Interviewer: The target is a bacterial mRNA interferase, with this sequence: MTTPKQGDIYLVVLDPTIGTEMAKTRPGVIISNDHANKGSNRVSIVPITSSNVVKVYPFEVFLPAKSESSLTCDSKIACDQVRSIDKRRLLKKLGSVSYDTMEGIKAALRLHFAL

The starting minibinder is: DEEGRPPTEAEIREAEEGLEAFFEHVAKHGHEGFSDELQRRIARAVRIRERMTLEEAEAVNDRAEAKFQ

The two are predicted to dock like this:
Amino acid sequence: MTTPKQGDIYLVVLDPTIGTEMAKTRPGVIISNDHANKGSNRVSIVPITSSNVVKVYPFEVFLPAKSESSLTCDSKIACDQVRSIDKRRLLKKLGSVSYDTMEGIKAALRLHFAL
Amino acid sequence: DEEGRPPTEAEIREAEEGLEAFFEHVAKHGHEGFSDELQRRIARAVRIRERMTLEEAEAVNDRAEAKFQ
Repeated sequence: MTTPKQGDIYLVVLDPTIGTEMAKTRPGVIISNDHANKGSNRVSIVPITSSNVVKVYPFEVFLPAKSESSLTCDSKIACDQVRSIDKRRLLKKLGSVSYDTMEGIKAALRLHFAL
Repeated sequence: DEEGRPPTEAEIREAEEGLEAFFEHVAKHGHEGFSDELQRRIARAVRIRERMTLEEAEAVNDRAEAKFQ
């Protein structure tokens, strides 16, 4: 299995979770840098949802249907739901986001973390 | 870490079967529409894999995926 790279989209098992944490098995984008990705058993991800895509907050990134890899529905990338996860939670690579989408994710993260 | 024991052969088989069901679903339906039962099997498979090395966990995943390639 290949090392996860920044910008890769994986199907990820998020459970167990509580409350408003995004849960279940869903796509997520690897956001950790590649040096960290190679050297650790963990990666950092932001999850993708097709729920409530009409409202896209500044810490979210809209992802049109069929614009990136296998995603068949309009989606958004919830950059406020950042999570450090064990690589064993990663089940299948679906593709990678575009350069422009990754730049949007970085901007959303800077906003969310006040960086 | 209290649950750091290696998985049993039966648990490894259970994890592999859950991942087979996952890959079958993905092949037929993509990444949406996981039933509650399938989601529980997937989550259980990951909890079993947590007690393996990364290399062992990847091997289980690869064997399950190969059935649907």

All structures and outcomes here come from computed predictions rather than measurements.

Is a candidate with binder substitutions p.Ile42Leu and p.Glu50Tyr worth synthesizing for tighter binding?

Designer: No, it is predicted to bind worse. In helix 2, Leu42 settles against target Thr25 and Leu91, which isoleucine only grazes, and Tyr50 meets target Asp86 and Arg88. But binder His31 and Arg49 lose packing, which may outweigh those gains.

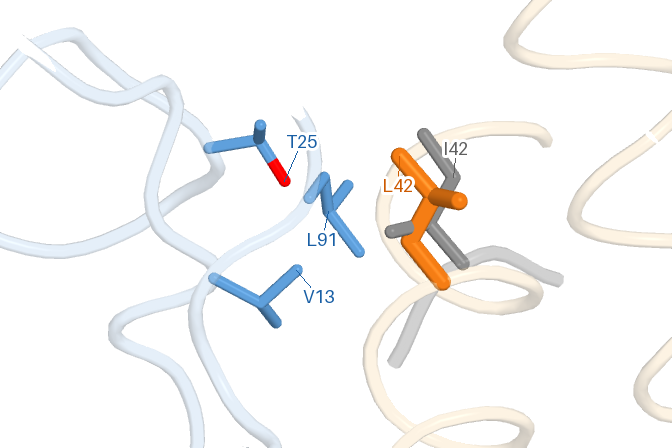
Binder p.Ile42Leu, with the old side chain gray, the new one orange, and target Val13, Thr25 and Leu91 blue. Dashes in these pictures mark polar contacts in a single prediction; the text follows the consensus of the predictions, so the two can differ.

Interviewer: With p.Gln39Glu, does the binder hold on any differently?

Designer: Yes, it is predicted to hold on better, and becomes the parent for subsequent substitutions. This helix 2 position keeps its hydrogen bonds to target Thr25 and adds packing there. A hydrogen bond to target Asp15 gives way to a like-charge encounter, but neighbouring target Lys24 may compensate by attracting glutamate.

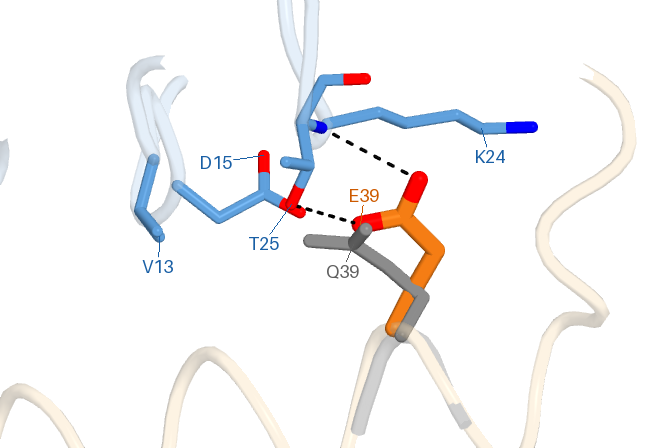
Binder p.Gln39Glu beside target Asp15, Lys24 and Thr25.

Interviewer: Is p.Leu54Asp expected to enhance or reduce affinity?

Designer: It is expected to reduce it greatly. In helix 3, leucine rests against target Asn41, Lys87 and Arg88. Aspartate trades that for a salt bridge to Arg88, while binder Leu19 and Asn61 lose contact with target Leu91. Charge pairing apparently cannot replace the packing.

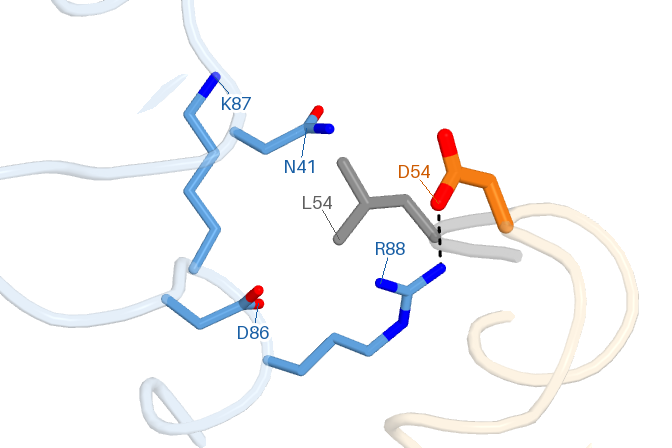
Binder p.Leu54Asp beside target Asn41, Lys87 and Arg88.

Interviewer: Suppose p.Glu11Gln and p.His31Asp are introduced. What happens to binding?

Designer: It is predicted to improve, and both enter the parent. Binder position 11, in helix 1, has no stable target contact either way. In the loop, Asp31 gives up histidine's contact with target Leu11 but hydrogen-bonds to the backbone and side chain of target Thr72, while binder Glu32 gains packing nearby. Aspartate is a good acceptor and plausibly secures the loop, though neither substitution is tested alone.

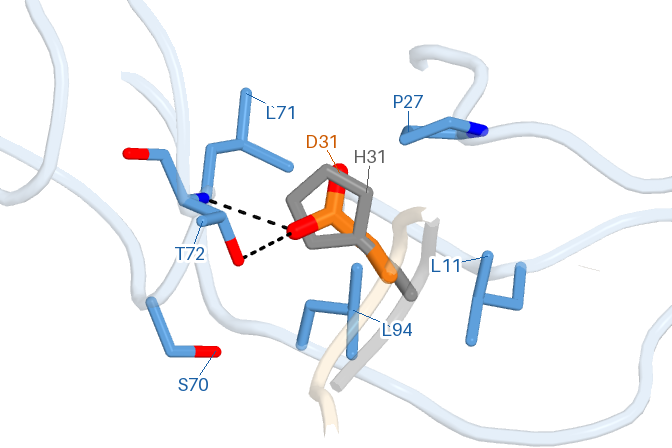
Binder p.His31Asp beside target Leu11, Pro27, Leu71 and Thr72.

Interviewer: Would you label p.Phe22Gln a gain, a loss or neutral?

Designer: A large predicted loss. From helix 1, phenylalanine lies against target Leu11, Leu91 and Lys92. With glutamine, the binder cannot be placed reliably, perhaps because a polar amide covers those leucines poorly.

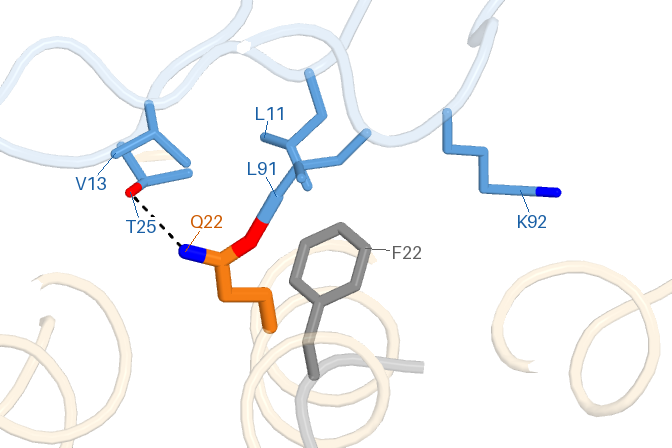
Binder p.Phe22Gln beside target Leu11, Leu91 and Lys92.

Interviewer: Is p.Arg49Gln with p.Met52Gln worth making?

Designer: No, predicted binding is far worse. In helix 2, Arg49 leans on target Arg88 and hydrogen-bonds to its backbone, whereas Gln49 hardly reaches it. The binder's loop residue 52 keeps its own backbone bond to Arg88, but binder Asp31 loses its bonds to target Thr72. Either substitution could contribute.

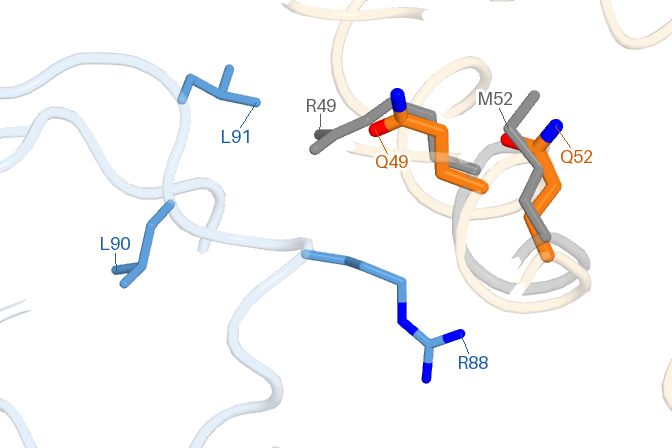
Binder p.Arg49Gln and p.Met52Gln beside target Arg88, Leu90 and Leu91.

Interviewer: Does swapping in p.Phe22Glu and p.Ala43Ile change the binder's hold?

Designer: Yes, it is predicted to lose much of its hold, and no dependable bound arrangement emerges. A charge beside the target's leucines is probably costly. Isoleucine might also crowd helix 2, where alanine just brushes target Val13.

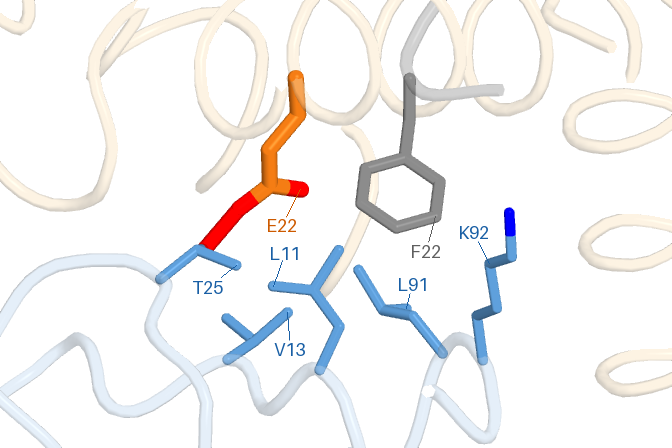
Binder p.Phe22Glu beside target Leu11, Val13, Leu91 and Lys92.

Interviewer: Should p.Glu39Ser with p.Asp62Leu enhance or reduce affinity?

Designer: The pair is expected to reduce it. Serine loses glutamate's hydrogen bonds to target Thr25 and only skims target Lys24, presumably being too short. In helix 3, binder position 62 goes from faint contact with target Met1 to nothing persistent. The lost bonds seem the likelier cause, but the effects are not separated.

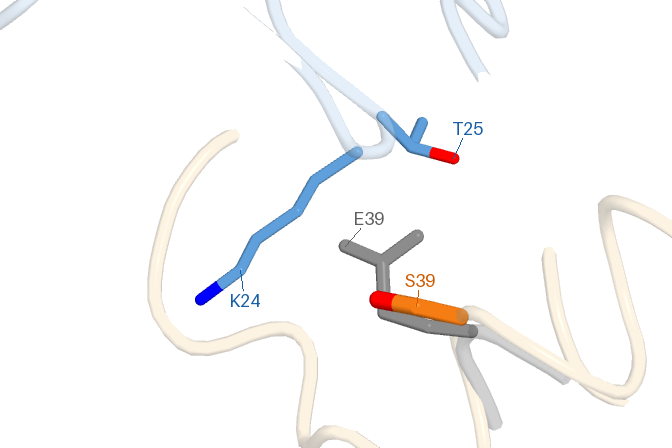
Binder p.Glu39Ser beside target Lys24 and Thr25.

Interviewer: What happens if p.Phe22Met and p.Asn61Tyr go in together?

Designer: Modelled binding weakens sharply. Methionine keeps the ring's contacts with target Leu11 and Leu91, but not Lys92. In helix 3, Tyr61 retains asparagine's bond to the target Leu91 backbone, adding packing and a bond to the Lys92 backbone. However, binder Glu65 loses its salt bridge to that lysine, so the pair may unsettle the surrounding fit.

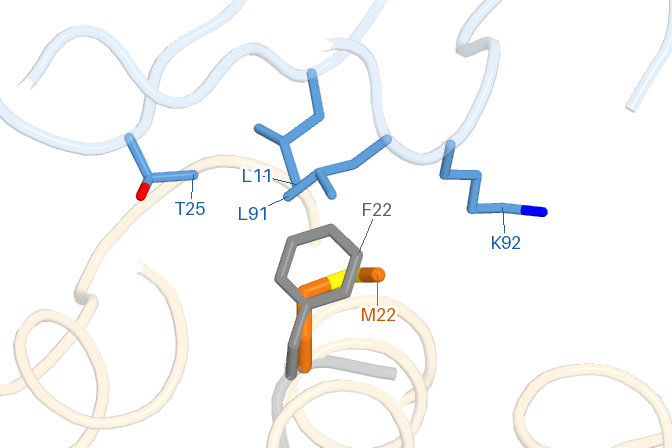
Binder p.Phe22Met beside target Leu11, Leu91 and Lys92.

Interviewer: Gain, loss or neutral for p.Phe22His?

Designer: A large computed loss, with no trustworthy placement on the target. Histidine is aromatic but smaller and more polar than phenylalanine, which suggests that a ring alone does not satisfy this hydrophobic patch.

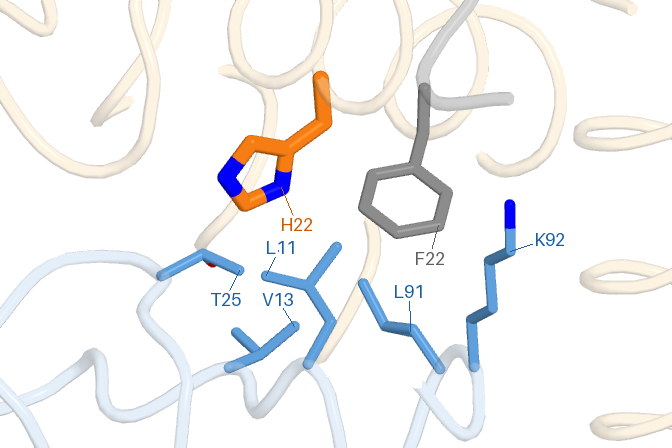
Binder p.Phe22His beside target Leu11, Leu91 and Lys92.

Interviewer: Does a candidate with p.Phe34Trp and p.Ala43Lys merit synthesis?

Designer: No, it is expected to bind far worse. The binder's loop tryptophan touches target Thr25 as phenylalanine does, and Lys43 gains a salt bridge to target Asp15. Yet binder Leu19, Phe22 and Asp31 each lose some packing, so the added bulk may displace other contacts.

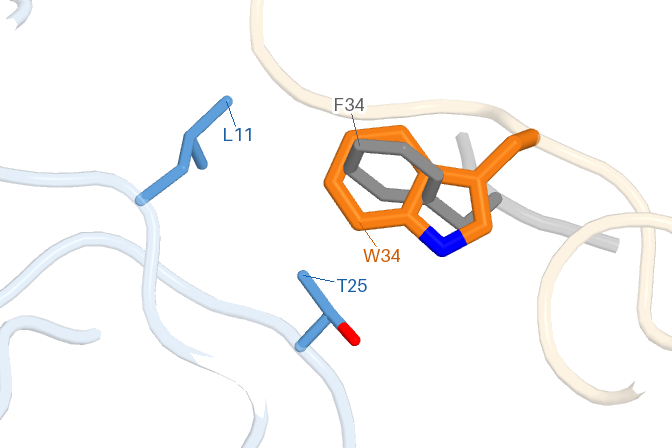
Binder p.Phe34Trp beside target Leu11 and Thr25.

Interviewer: Does p.Arg49Lys alter the grip?

Designer: Yes, the predicted grip is better, and this candidate becomes the parent. Lysine preserves arginine's packing and hydrogen bonding with target Arg88, and its own backbone now bonds to that residue too. Binder Phe34 also reaches target Leu11. A long but slimmer side chain may let the binder seat better.

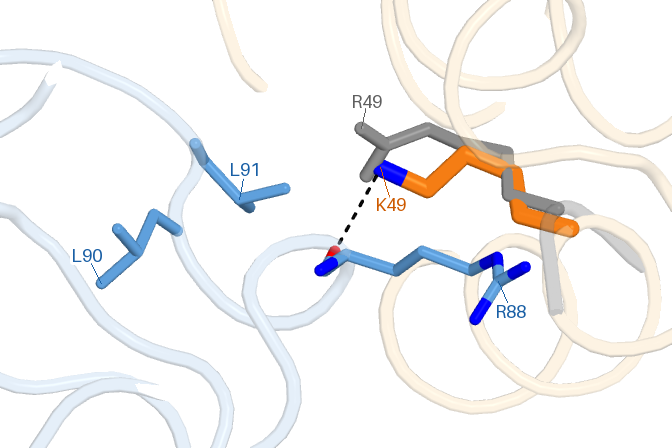
Binder p.Arg49Lys beside target Arg88, Leu90 and Leu91.

Interviewer: Is p.Glu58Ser affinity-enhancing or affinity-reducing?

Designer: It is expected to be neither, so the parent stays. Both side chains touch target Met1 from helix 3, suggesting that the charge matters little. Binder Leu54 gains packing without evident benefit.

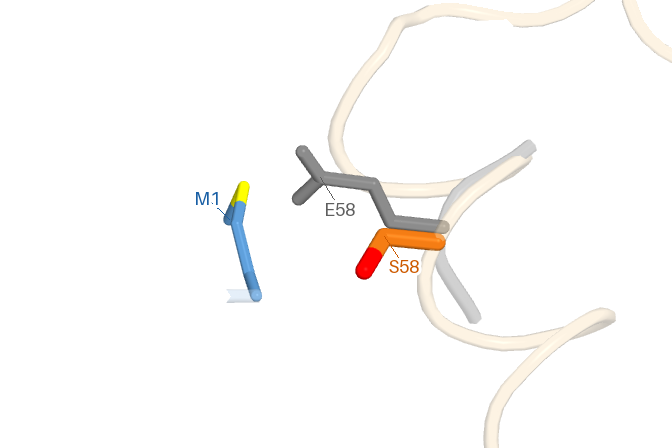
Binder p.Glu58Ser beside target Met1.

Interviewer: Suppose p.Glu32Lys is introduced. What follows?

Designer: Little change in predicted binding, and it is not kept. Despite the reversed charge, this loop residue still hydrogen-bonds to target Ser50 and touches target Cys73, losing only its packing against target Thr72.

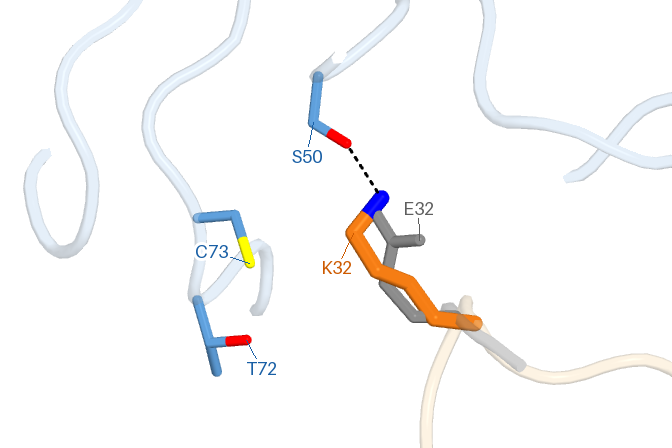
Binder p.Glu32Lys beside target Ser50, Thr72 and Cys73.

Interviewer: How would you label p.Ala57Ile?

Designer: A large predicted loss. This helix 3 alanine sits against target Arg88, and isoleucine leaves the binder's position uncertain. There is probably too little room for a branched side chain.

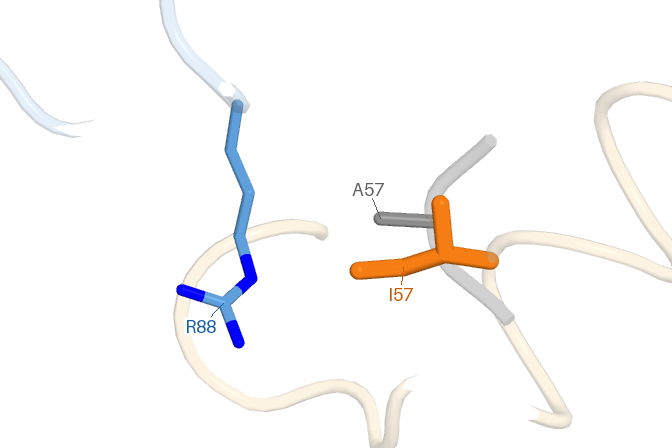
Binder p.Ala57Ile, overlaid on the parent's pose, beside target Arg88.

Interviewer: Is p.Glu32Gln worth synthesizing for tighter binding?

Designer: Probably not, as computed binding looks unchanged. Glutamine keeps contact with target Cys73 but loses the Ser50 bond and Thr72 packing, so those target contacts appear dispensable for this residue.

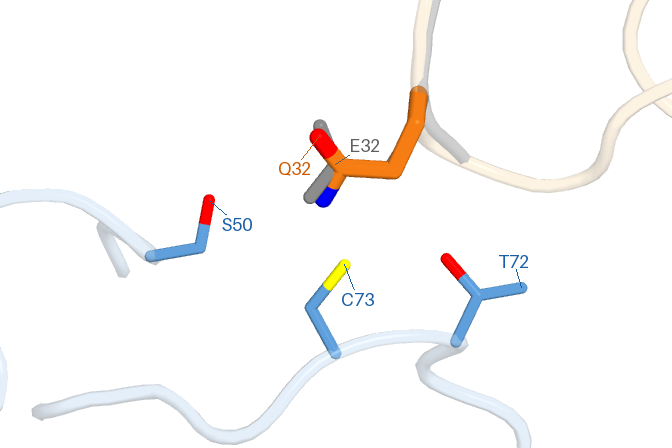
Binder p.Glu32Gln beside target Ser50, Thr72 and Cys73.

Interviewer: Which design is best overall?

Designer: The one carrying p.Glu11Gln, p.His31Asp, p.Gln39Glu and p.Arg49Lys. It has a confidently modelled interface and is predicted to bind far better than the start. Its sequence is: DEEGRPPTEAQIREAEEGLEAFFEHVAKHGDEGFSDELERRIARAVRIKERMTLEEAEAVNDRAEAKFQ

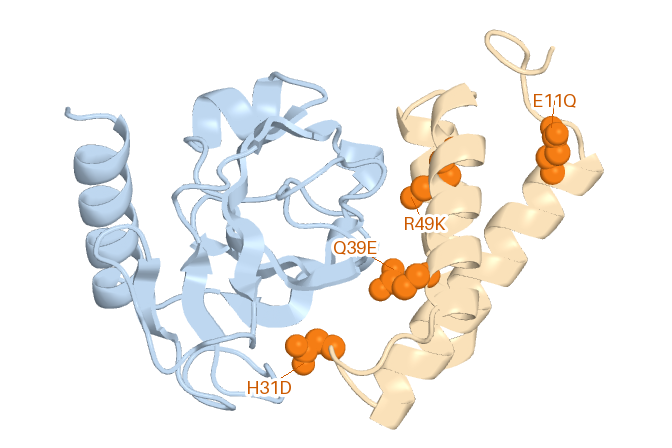
The final complex, with the target pale blue, the binder pale orange and the substituted side chains as orange spheres.

Interviewer: What does this target want from a binder?

Designer: The predictions favor a hydrophobic centre, with binder Phe22 against target Leu11, Leu91 and Lys92, flanked by binder Leu19, Phe23 and Val26. Around it, they favor hydrogen-bond acceptors: binder Glu39 at target Thr25 and, judging from a paired change, binder Asp31 at target Thr72. Near target Lys87 and Arg88, they prefer a long lysine at binder position 49, a nonpolar leucine at 54 and a small alanine at 57. Binder positions 32 and 58 tolerate the replacements tried.

They argue against polar residues at binder position 22, aspartate at 54 and bulk at 57, and, less directly, against shortening 39 or 49. A new salt bridge is no guarantee of better predicted binding when existing packing is lost along with it.